The target is molybdopterin adenylyltransferase, an enzyme of molybdenum cofactor biosynthesis. The site on it spans strand, loop and helix residues, with a small hydrophobic patch bordered by mostly acidic side chains.

Target sequence: MNNTKIGIITVSDRSSRGERDDLSGPEIKKWSEKMNFTVVEEVIIPDEADVIKKTLIELSDKGIDLILTTGGTGFAPRDVTPEATRAVIEREAPGFAEVMRMRSLQITPHAMLSRAVSGIRKNTLIINLPGSPKGARENLEFIESAIPHAVKLLKNEVKDCAEEMKKTHA

The starting design is a helical minibinder of 82 residues: SNREEALRLFDELVELARSGRINSPEGERVFRRLREVVKPYLSVKRRSVVYYAYFMYGPGRDPNSEEFRALVEEIRRIIREG

Predicted complex (target, then binder):
């Protein structure tokens, strides 16, 4: 009964002000339910690097297993999600972002413009998704098969470290 | 009630913004409590608007601007009417 706890972060100036409906967060939530994951946090925040960093730290400090962000990965001046993510991760896990770009390129050459990042802070996997509902859904479909195993490895890493300490006799 | 407590906490954040102390440890504590109080009864969309004042207004911003005053009144309405 080891259920994956997920946090969903929508990064959008207009949505955070209530000027535009967030359509991508609900798509990610629907995907999470399909995966039998538990959505424990949903937030909409502005395209501000400090706010994004604080949010990622707070959620990972709470022990959330997976954080999915949507928005802020393109070339617009206020697109800073990759930089904020890179500032808080402790280990890169670039395979997710690489597969997303590789698979998306089979649909559109515009996928090469994605600056998405994927990495690890503490025991939390953090993955940046495109801002559009369709892009977020498609990219999750490309990587979903690996996510349960990745989360399990991060949880077992904590357990294995504790067991190794016991085994190294005093 | 939750609404009355949320209004007090929000008004405290506004005062901290006006005195340049919103990013202090006190401001962070008040903001955390505000989030806890409103999360059970506000939607994700409405919560995001309530939180926006904290994210965007502090030192280097004018908390007496027409834009900030309008935002404060909208947030008070959201908290009351949830």
């Amino acid at each position: 009964m080891n259920n994956t706890k997920i946090g969903i972060i929508t990064v959008s100036d207009r949505s955070s002000r209530g000027e535009r409906d967030d359509l991508s967060g609900p798509e990610i939530k629907k995907w999470s339910e399909k995966m039998n994951f538990t959505v424990v946090e949903e937030v909409i925040i502005p395209d501000e690097a400090d706010v994004i960093k604080k949010t990622l730290i707070e959620l990972s400090d709470k022990g959330i297993d997976l954080i999915l962000t949507t928005g802020g990965t393109g070339f617009a001046p206020r697109d800073v999600t990759p930089e904020a993510t890179r500032a808080v991760i402790e280990r890169e896990a670039p395979g997710f972002a690489e597969v997303m770009r590789m698979r998306s390129l089979q649909i559109t050459p515009h996928a090469m413009l994605s600056r998405a990042v994927s990495g690890i802070r503490k025991n939390t996997l953090i993955i940046n998704l495109p801002g559009s509902p369709k892009g977020a859904r498609e990219n999750l479909e490309f990587i979903e098969s690996a996510i349960p195993h990745a989360v399990k490895l991060l949880k077992n890493e904590v357990k294995d470290c504790a067991e190794e300490m016991k085994k190294t006799h005093a | 009630s939750n609404r009355e407590e949320a209004l007090r906490l929000f008004d405290e954040l506004v005062e901290l913004a006006r005195s340049g102390r919103i990013n202090s440890p006190e401001g962070e504590r008040v903001f955390r409590r505000l989030r806890e109080v409103v999360k059970p009864y506000l939607s994700v969309k409405r919560r995001s608007v309530v939180y926006y004042a904290y994210f965007m207004y502090g030192p280097g911003r004018d908390p007496n601007s027409e834009e900030f005053r309008a935002l404060v009144e909208e947030i008070r309405r959201i908290i009351r009417e949830g």

All structures and binding outcomes described here are computed, and none has been measured.

In the starting model, the binder's third helix lies across the target's Ile44, Ile45, Pro46 and Val51 and reaches the stretch from Ser16 to Asp21. Its second helix adds salt bridges to the target's Glu41, Lys54 and Glu58. Each round makes one or more substitutions in the best design so far, called the reference, and is compared with it.

Round 1 makes V49A in the third helix, where the binder's Val49 only grazes the target's Ser16, Arg17 and Gly18. Predicted binding is greatly reduced, and the variant cannot be placed reliably on the target. Such light contacts do not explain so large an effect, though valine may fill space that alanine leaves open.

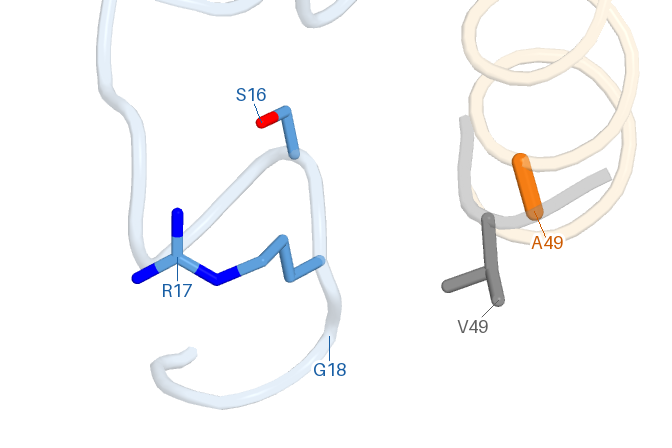
V49A beside the target's Ser16, Arg17 and Gly18, with the old side chain in gray, the new one in orange and target residues in blue. Each close-up shows one of several predicted models, with close polar atoms joined by dashes; the text follows the consensus of the predictions, so the two can differ.

Round 2 tries E74R in the fourth helix, where the binder's Glu74 has no lasting contact with the target. The variant is expected to be a stronger binder and becomes the reference. Arg74 donates a hydrogen bond to the backbone of the target's Arg17, which a charged glutamate cannot do. Its positive charge may also suit this acidic site.

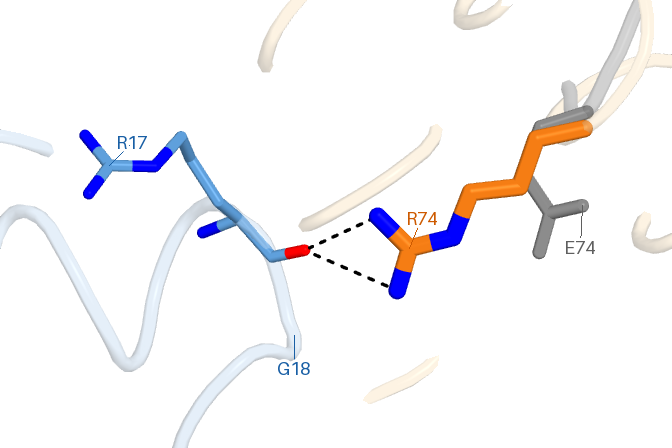
E74R with the target's Arg17 and Gly18.

Round 3 combines K39H, Y52H and F55M. The binder's Lys39 forms a salt bridge with the target's Glu41, Tyr52 rests against the target's Ser16 and Arg17, and Phe55 covers the target's Ile45, Pro46 and Val51. Together the substitutions are predicted to destabilize the complex severely. No dependable binding mode remains, perhaps because a charge pair and aromatic packing are disturbed at once.

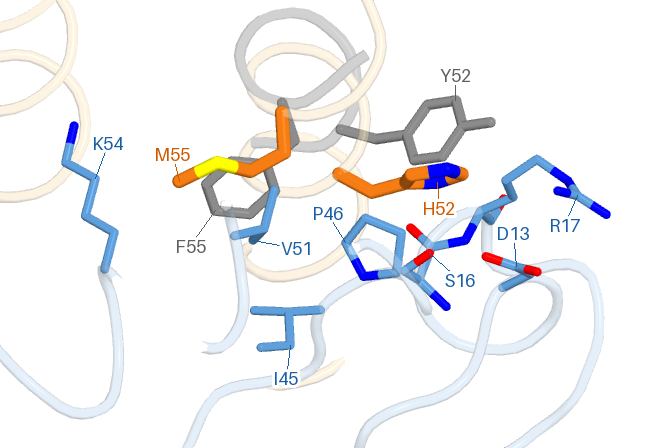
F55M and Y52H, overlaid on the reference pose, near the target's Ser16, Arg17, Ile45, Pro46 and Val51.

In round 4 the substitutions are R32K, M56L and R74Y. The binder's Arg32 has no regular partner, Met56 lies against the target's Pro46 and Glu48, and Arg74 bonds to the backbone of the target's Arg17. This set is expected to hurt badly, and it leaves the binder's placement uncertain. Losing arginine's bond or methionine's flexible fit could be responsible, but the effects cannot be separated.

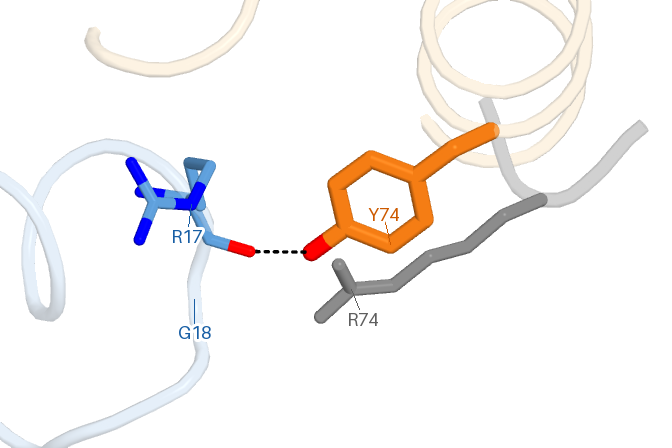
R74Y with the target's Arg17 and Gly18.

Round 5 makes V44T, changing a third-helix valine that sits against the target's Glu42 and Ile44. The result is expected to be a weaker binder. Threonine still meets Ile44 but no longer Glu42. Since it closely matches valine in shape, the likely cost is a polar hydroxyl where a methyl group packs better.

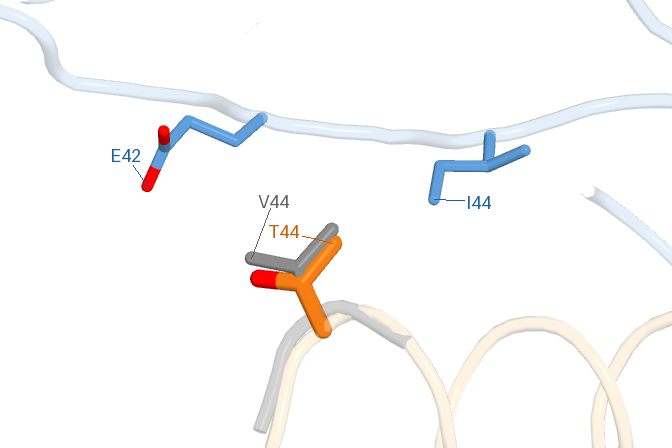
V44T with the target's Glu42 and Ile44.

Round 6 applies R74F to the arginine that bonds to the backbone of the target's Arg17. Predicted binding is sharply reduced, with no trustworthy arrangement of the two proteins. Phenylalanine cannot donate that hydrogen bond. Neither can the original glutamate, which still allows docking, so a bulky nonpolar ring may carry a penalty of its own.

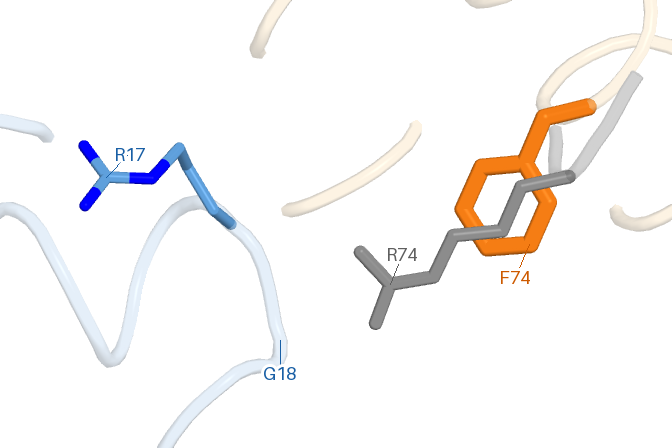
R74F with the target's Arg17 and Gly18.

Round 7 introduces P59L late in the third helix, where the binder's Pro59 makes no consistent contact. The substitution is predicted to stabilize the complex and joins E74R in the reference. Leu59 settles against the target's Glu48 and Asp50, while the binder's Phe55 loses touch with the target's Pro46. Leucine probably extends the interface over the carbon portions of those acidic residues, and removing proline may also ease the helix.

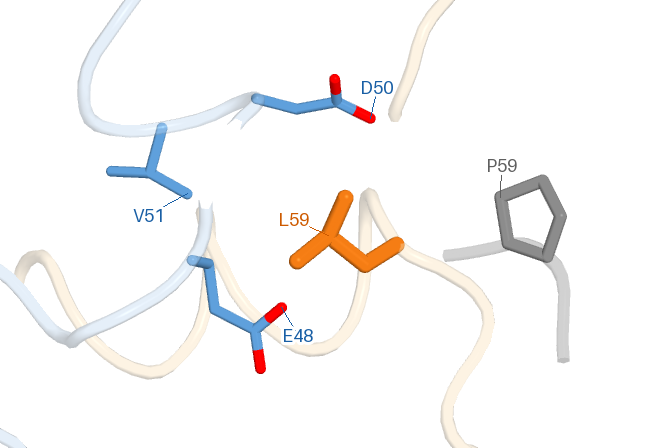
P59L, with the earlier binder overlaid on the new pose, near the target's Glu48, Asp50 and Val51.

Round 8 brings together V44L, K45P and F55A. On the target, Glu42 and Ile44 meet the binder's Val44, Gly18 and Asp21 meet its Lys45, and Ile45 and Val51 meet its Phe55. The variant is expected to be a far weaker binder and finds no convincing position. Proline could distort the helix while removing the salt bridge to Asp21, and alanine would uncover the hydrophobic patch, though neither effect is isolated.

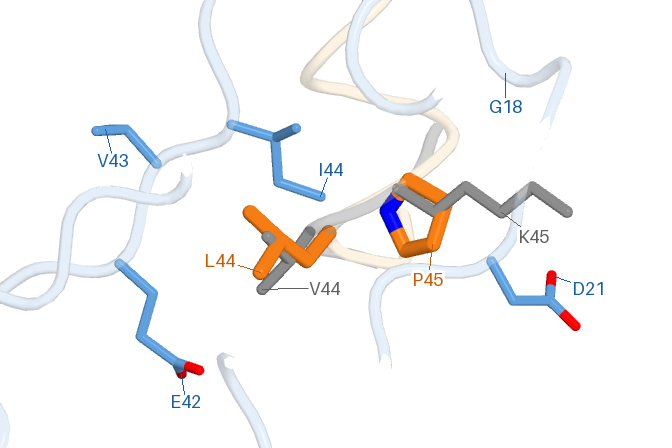
V44L and K45P with the target's Gly18, Asp21, Glu42 and Ile44.

Round 9 tests V44I, L59F and R74Y. The outgoing valine touches the target's Glu42 and Ile44, the leucine its Glu48 and Asp50, and the arginine its Arg17 backbone. The combination is predicted to destabilize the complex greatly, and its geometry is unresolved. A ring at binder position 74 is a plausible cause given round 6, but the other two enlargements may contribute.

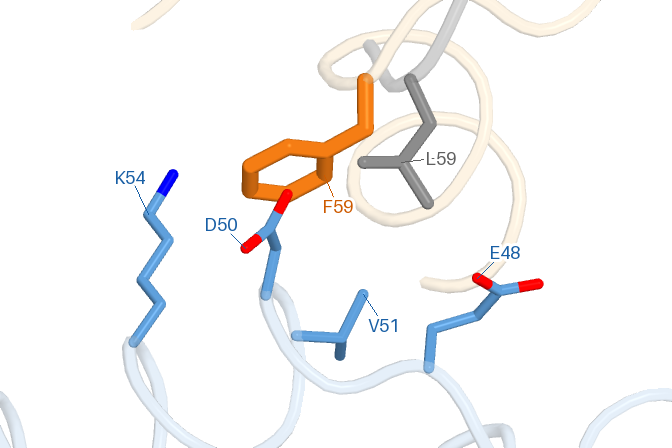
L59F with the target's Glu48, Asp50, Val51 and Lys54.

Round 10 makes S48E, V49Q and M56F. The binder's Ser48 nestles against the target's Ile44 and hydrogen-bonds to its backbone, Val49 now leans on the target's Arg17, and Met56 covers the target's Pro46 and Glu48. Predicted binding is much reduced, and no clear interface emerges. One possible reason is that glutamate is too long and too negative for serine's close quarters.

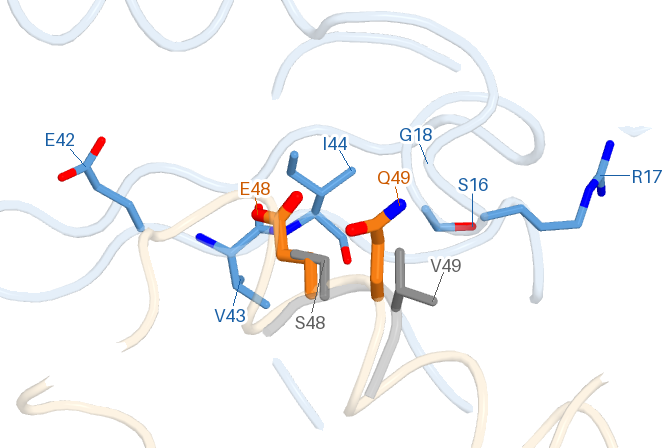
S48E and V49Q, overlaid on the reference pose, near the target's Ser16, Arg17, Glu42 and Ile44.

Round 11 groups R47Q, V49E and F55T. The binder's Arg47 hydrogen-bonds to the backbone of the target's Glu42, while Val49 contacts the target's Arg17 and Phe55 the target's Ile45 and Val51. These substitutions are expected to hurt considerably. Without a reliable model of the complex, lost hydrophobic cover and a more negative binder are only candidate explanations.

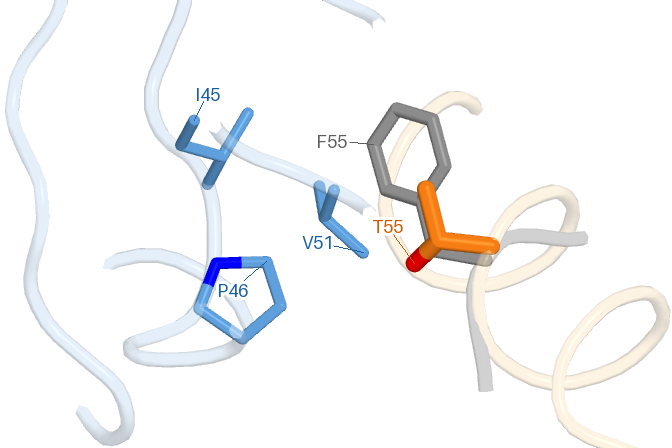
F55T with the target's Ile45, Pro46 and Val51.

In round 12, Y52W replaces the tyrosine lying across the target's Ser16, Arg17 and Pro46. The variant is expected to be a much weaker binder. Tryptophan bonds to the Ser16 backbone and touches Ser16, Ile45 and Pro46, but the binder shifts. Its Lys39, Arg47 and Phe55 lose the target's Glu41, Glu42 and Ile45, respectively. Its Tyr51 reaches the target's Val43, and its Arg35 pairs with Glu41 while approaching the target's like-charged Lys62. The larger ring seems to gain local contacts at the expense of the wider fit.

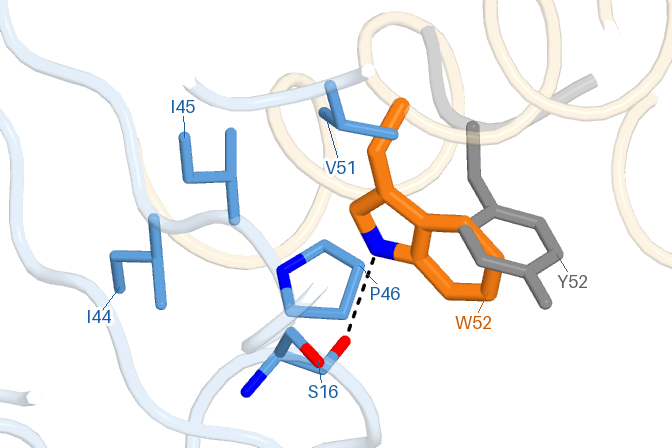
Y52W, with the earlier binder overlaid on the new pose, near the target's Ser16, Ile45 and Pro46.

Round 13 makes N64S in a binder loop, where Asn64 has no persistent target contact. Predicted binding is essentially unchanged, so the reference stays as it is. Serine finds no partner either, which probably explains the indifference.

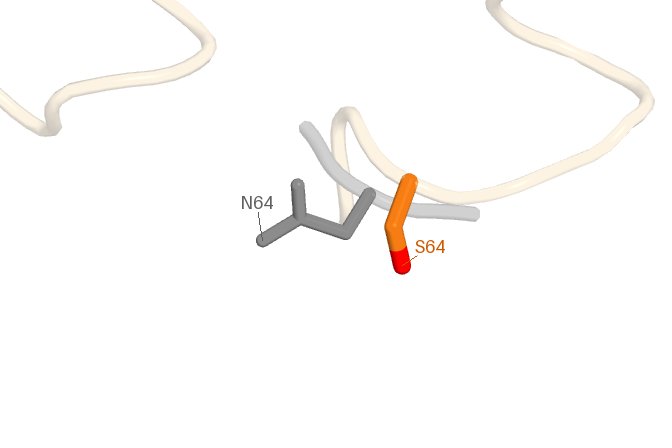
N64S, with no target residue near enough to draw.

Round 14 tries Y52F on the tyrosine that meets the target's Ser16, Arg17 and Pro46. Removing its hydroxyl is predicted to destabilize the complex markedly. Phenylalanine keeps Ser16 and Arg17 but loses Pro46. Alongside round 12, this suggests that tyrosine's exact reach matters, although the contacts only partly explain the size of the drop.

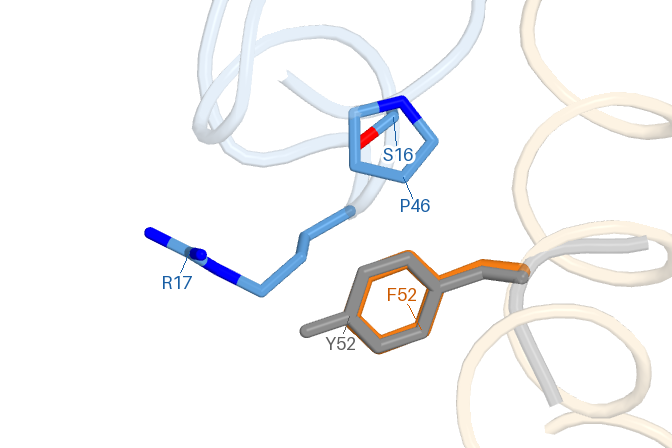
Y52F with the target's Ser16, Arg17 and Pro46.

Round 15 combines Y52S, M56Y and R74K. In the reference, the tyrosine contacts the target's Ser16, Arg17 and Pro46, the methionine its Pro46 and Glu48, and the arginine its Arg17 backbone. Predicted binding is heavily reduced. Ser52 only brushes Ser16, and Lys74 holds no steady contact. Tyr56 bonds to Ser16 and touches Arg17 and Pro46, and the binder's Phe55 regains Pro46, but these gains apparently cannot offset the losses.

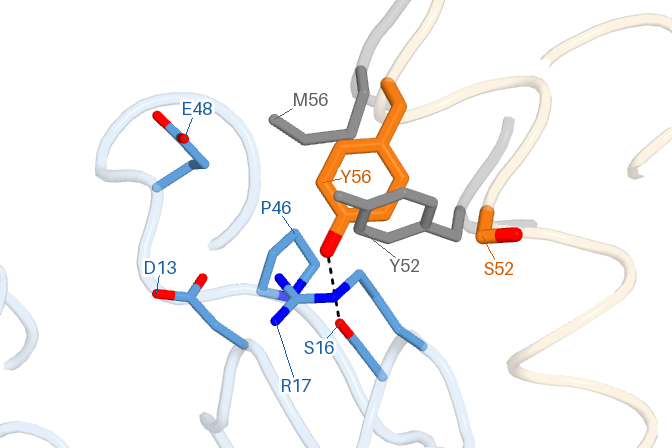
M56Y and Y52S with the target's Ser16, Arg17, Pro46 and Glu48.

Round 16 makes M56E, replacing the methionine over the target's Pro46 and Glu48. This is expected to hurt a great deal. Glu56 gives up that packing and sits close to Glu48, so repulsion probably compounds the loss, even though the binder's Phe55 picks up Pro46 again.

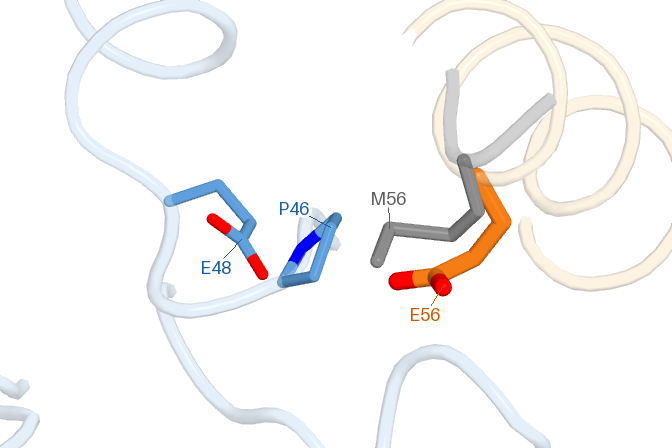
M56E with the target's Pro46 and Glu48.

Round 17 applies L59I to the leucine resting on the target's Glu48 and Asp50. Predicted binding is about the same, and the reference keeps leucine. Isoleucine retains only Glu48, which suggests that the Asp50 contact adds little.

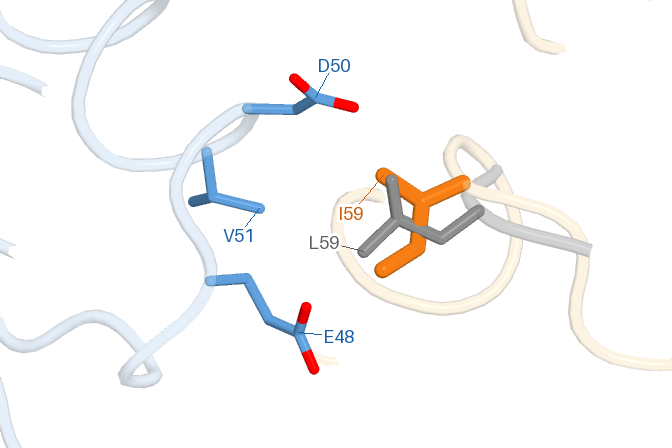
L59I with the target's Glu48, Asp50 and Val51.

Round 18 makes R35K, N64S and A70R. The binder's Arg35, in the second helix, forms a salt bridge with the target's Glu58, while its Asn64 and fourth-helix Ala70 have no stable partners. Predicted binding is improved, and all three substitutions enter the reference. Lys35 preserves the salt bridge, and Ser64 and Arg70 remain unengaged, so the contacts do not explain the gain. Added positive charge may help, but no single substitution can take the credit.

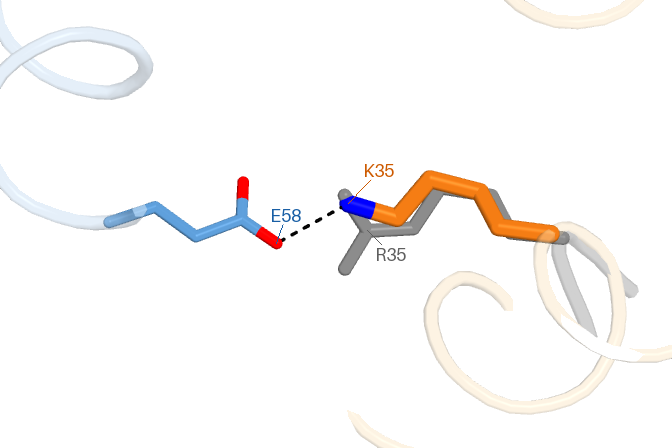
R35K with the target's Glu58.

The best design carries R35K, P59L, N64S, A70R and E74R. It is expected to be a much stronger binder than the starting design, and its interface is modelled with confidence.

Final sequence: SNREEALRLFDELVELARSGRINSPEGERVFRRLKEVVKPYLSVKRRSVVYYAYFMYGLGRDPSSEEFRRLVERIRRIIREG

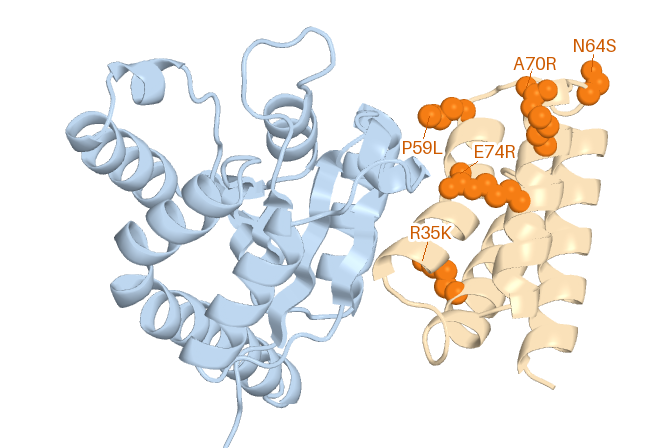
The whole final complex, with the target in pale blue, the binder in pale orange and side chains that differ from the start as orange spheres.

Against this target, the predictions favor a closely fitted third helix on the binder. Val44 and Val49 supply compact nonpolar packing, Tyr52 sits against the target's Ser16 and Arg17, and Met56 covers the target's Pro46 and Glu48. Leucine or isoleucine at position 59 extends that surface. The binder's Phe55 on the hydrophobic patch and its small Ser48 also look worth keeping, though they are changed only in combinations.

Around this core, the predictions favor positive side chains. The binder's Lys35, Lys39 and Lys45 pair with the target's Glu58, Glu41 and Asp21, while its Arg47 and Arg74 bond to the target's backbone at Glu42 and Arg17. The predictions argue against adding a hydroxyl at binder position 44, shrinking 49, exchanging Tyr52 for another aromatic residue, placing an acid at 56, or putting a ring at 74.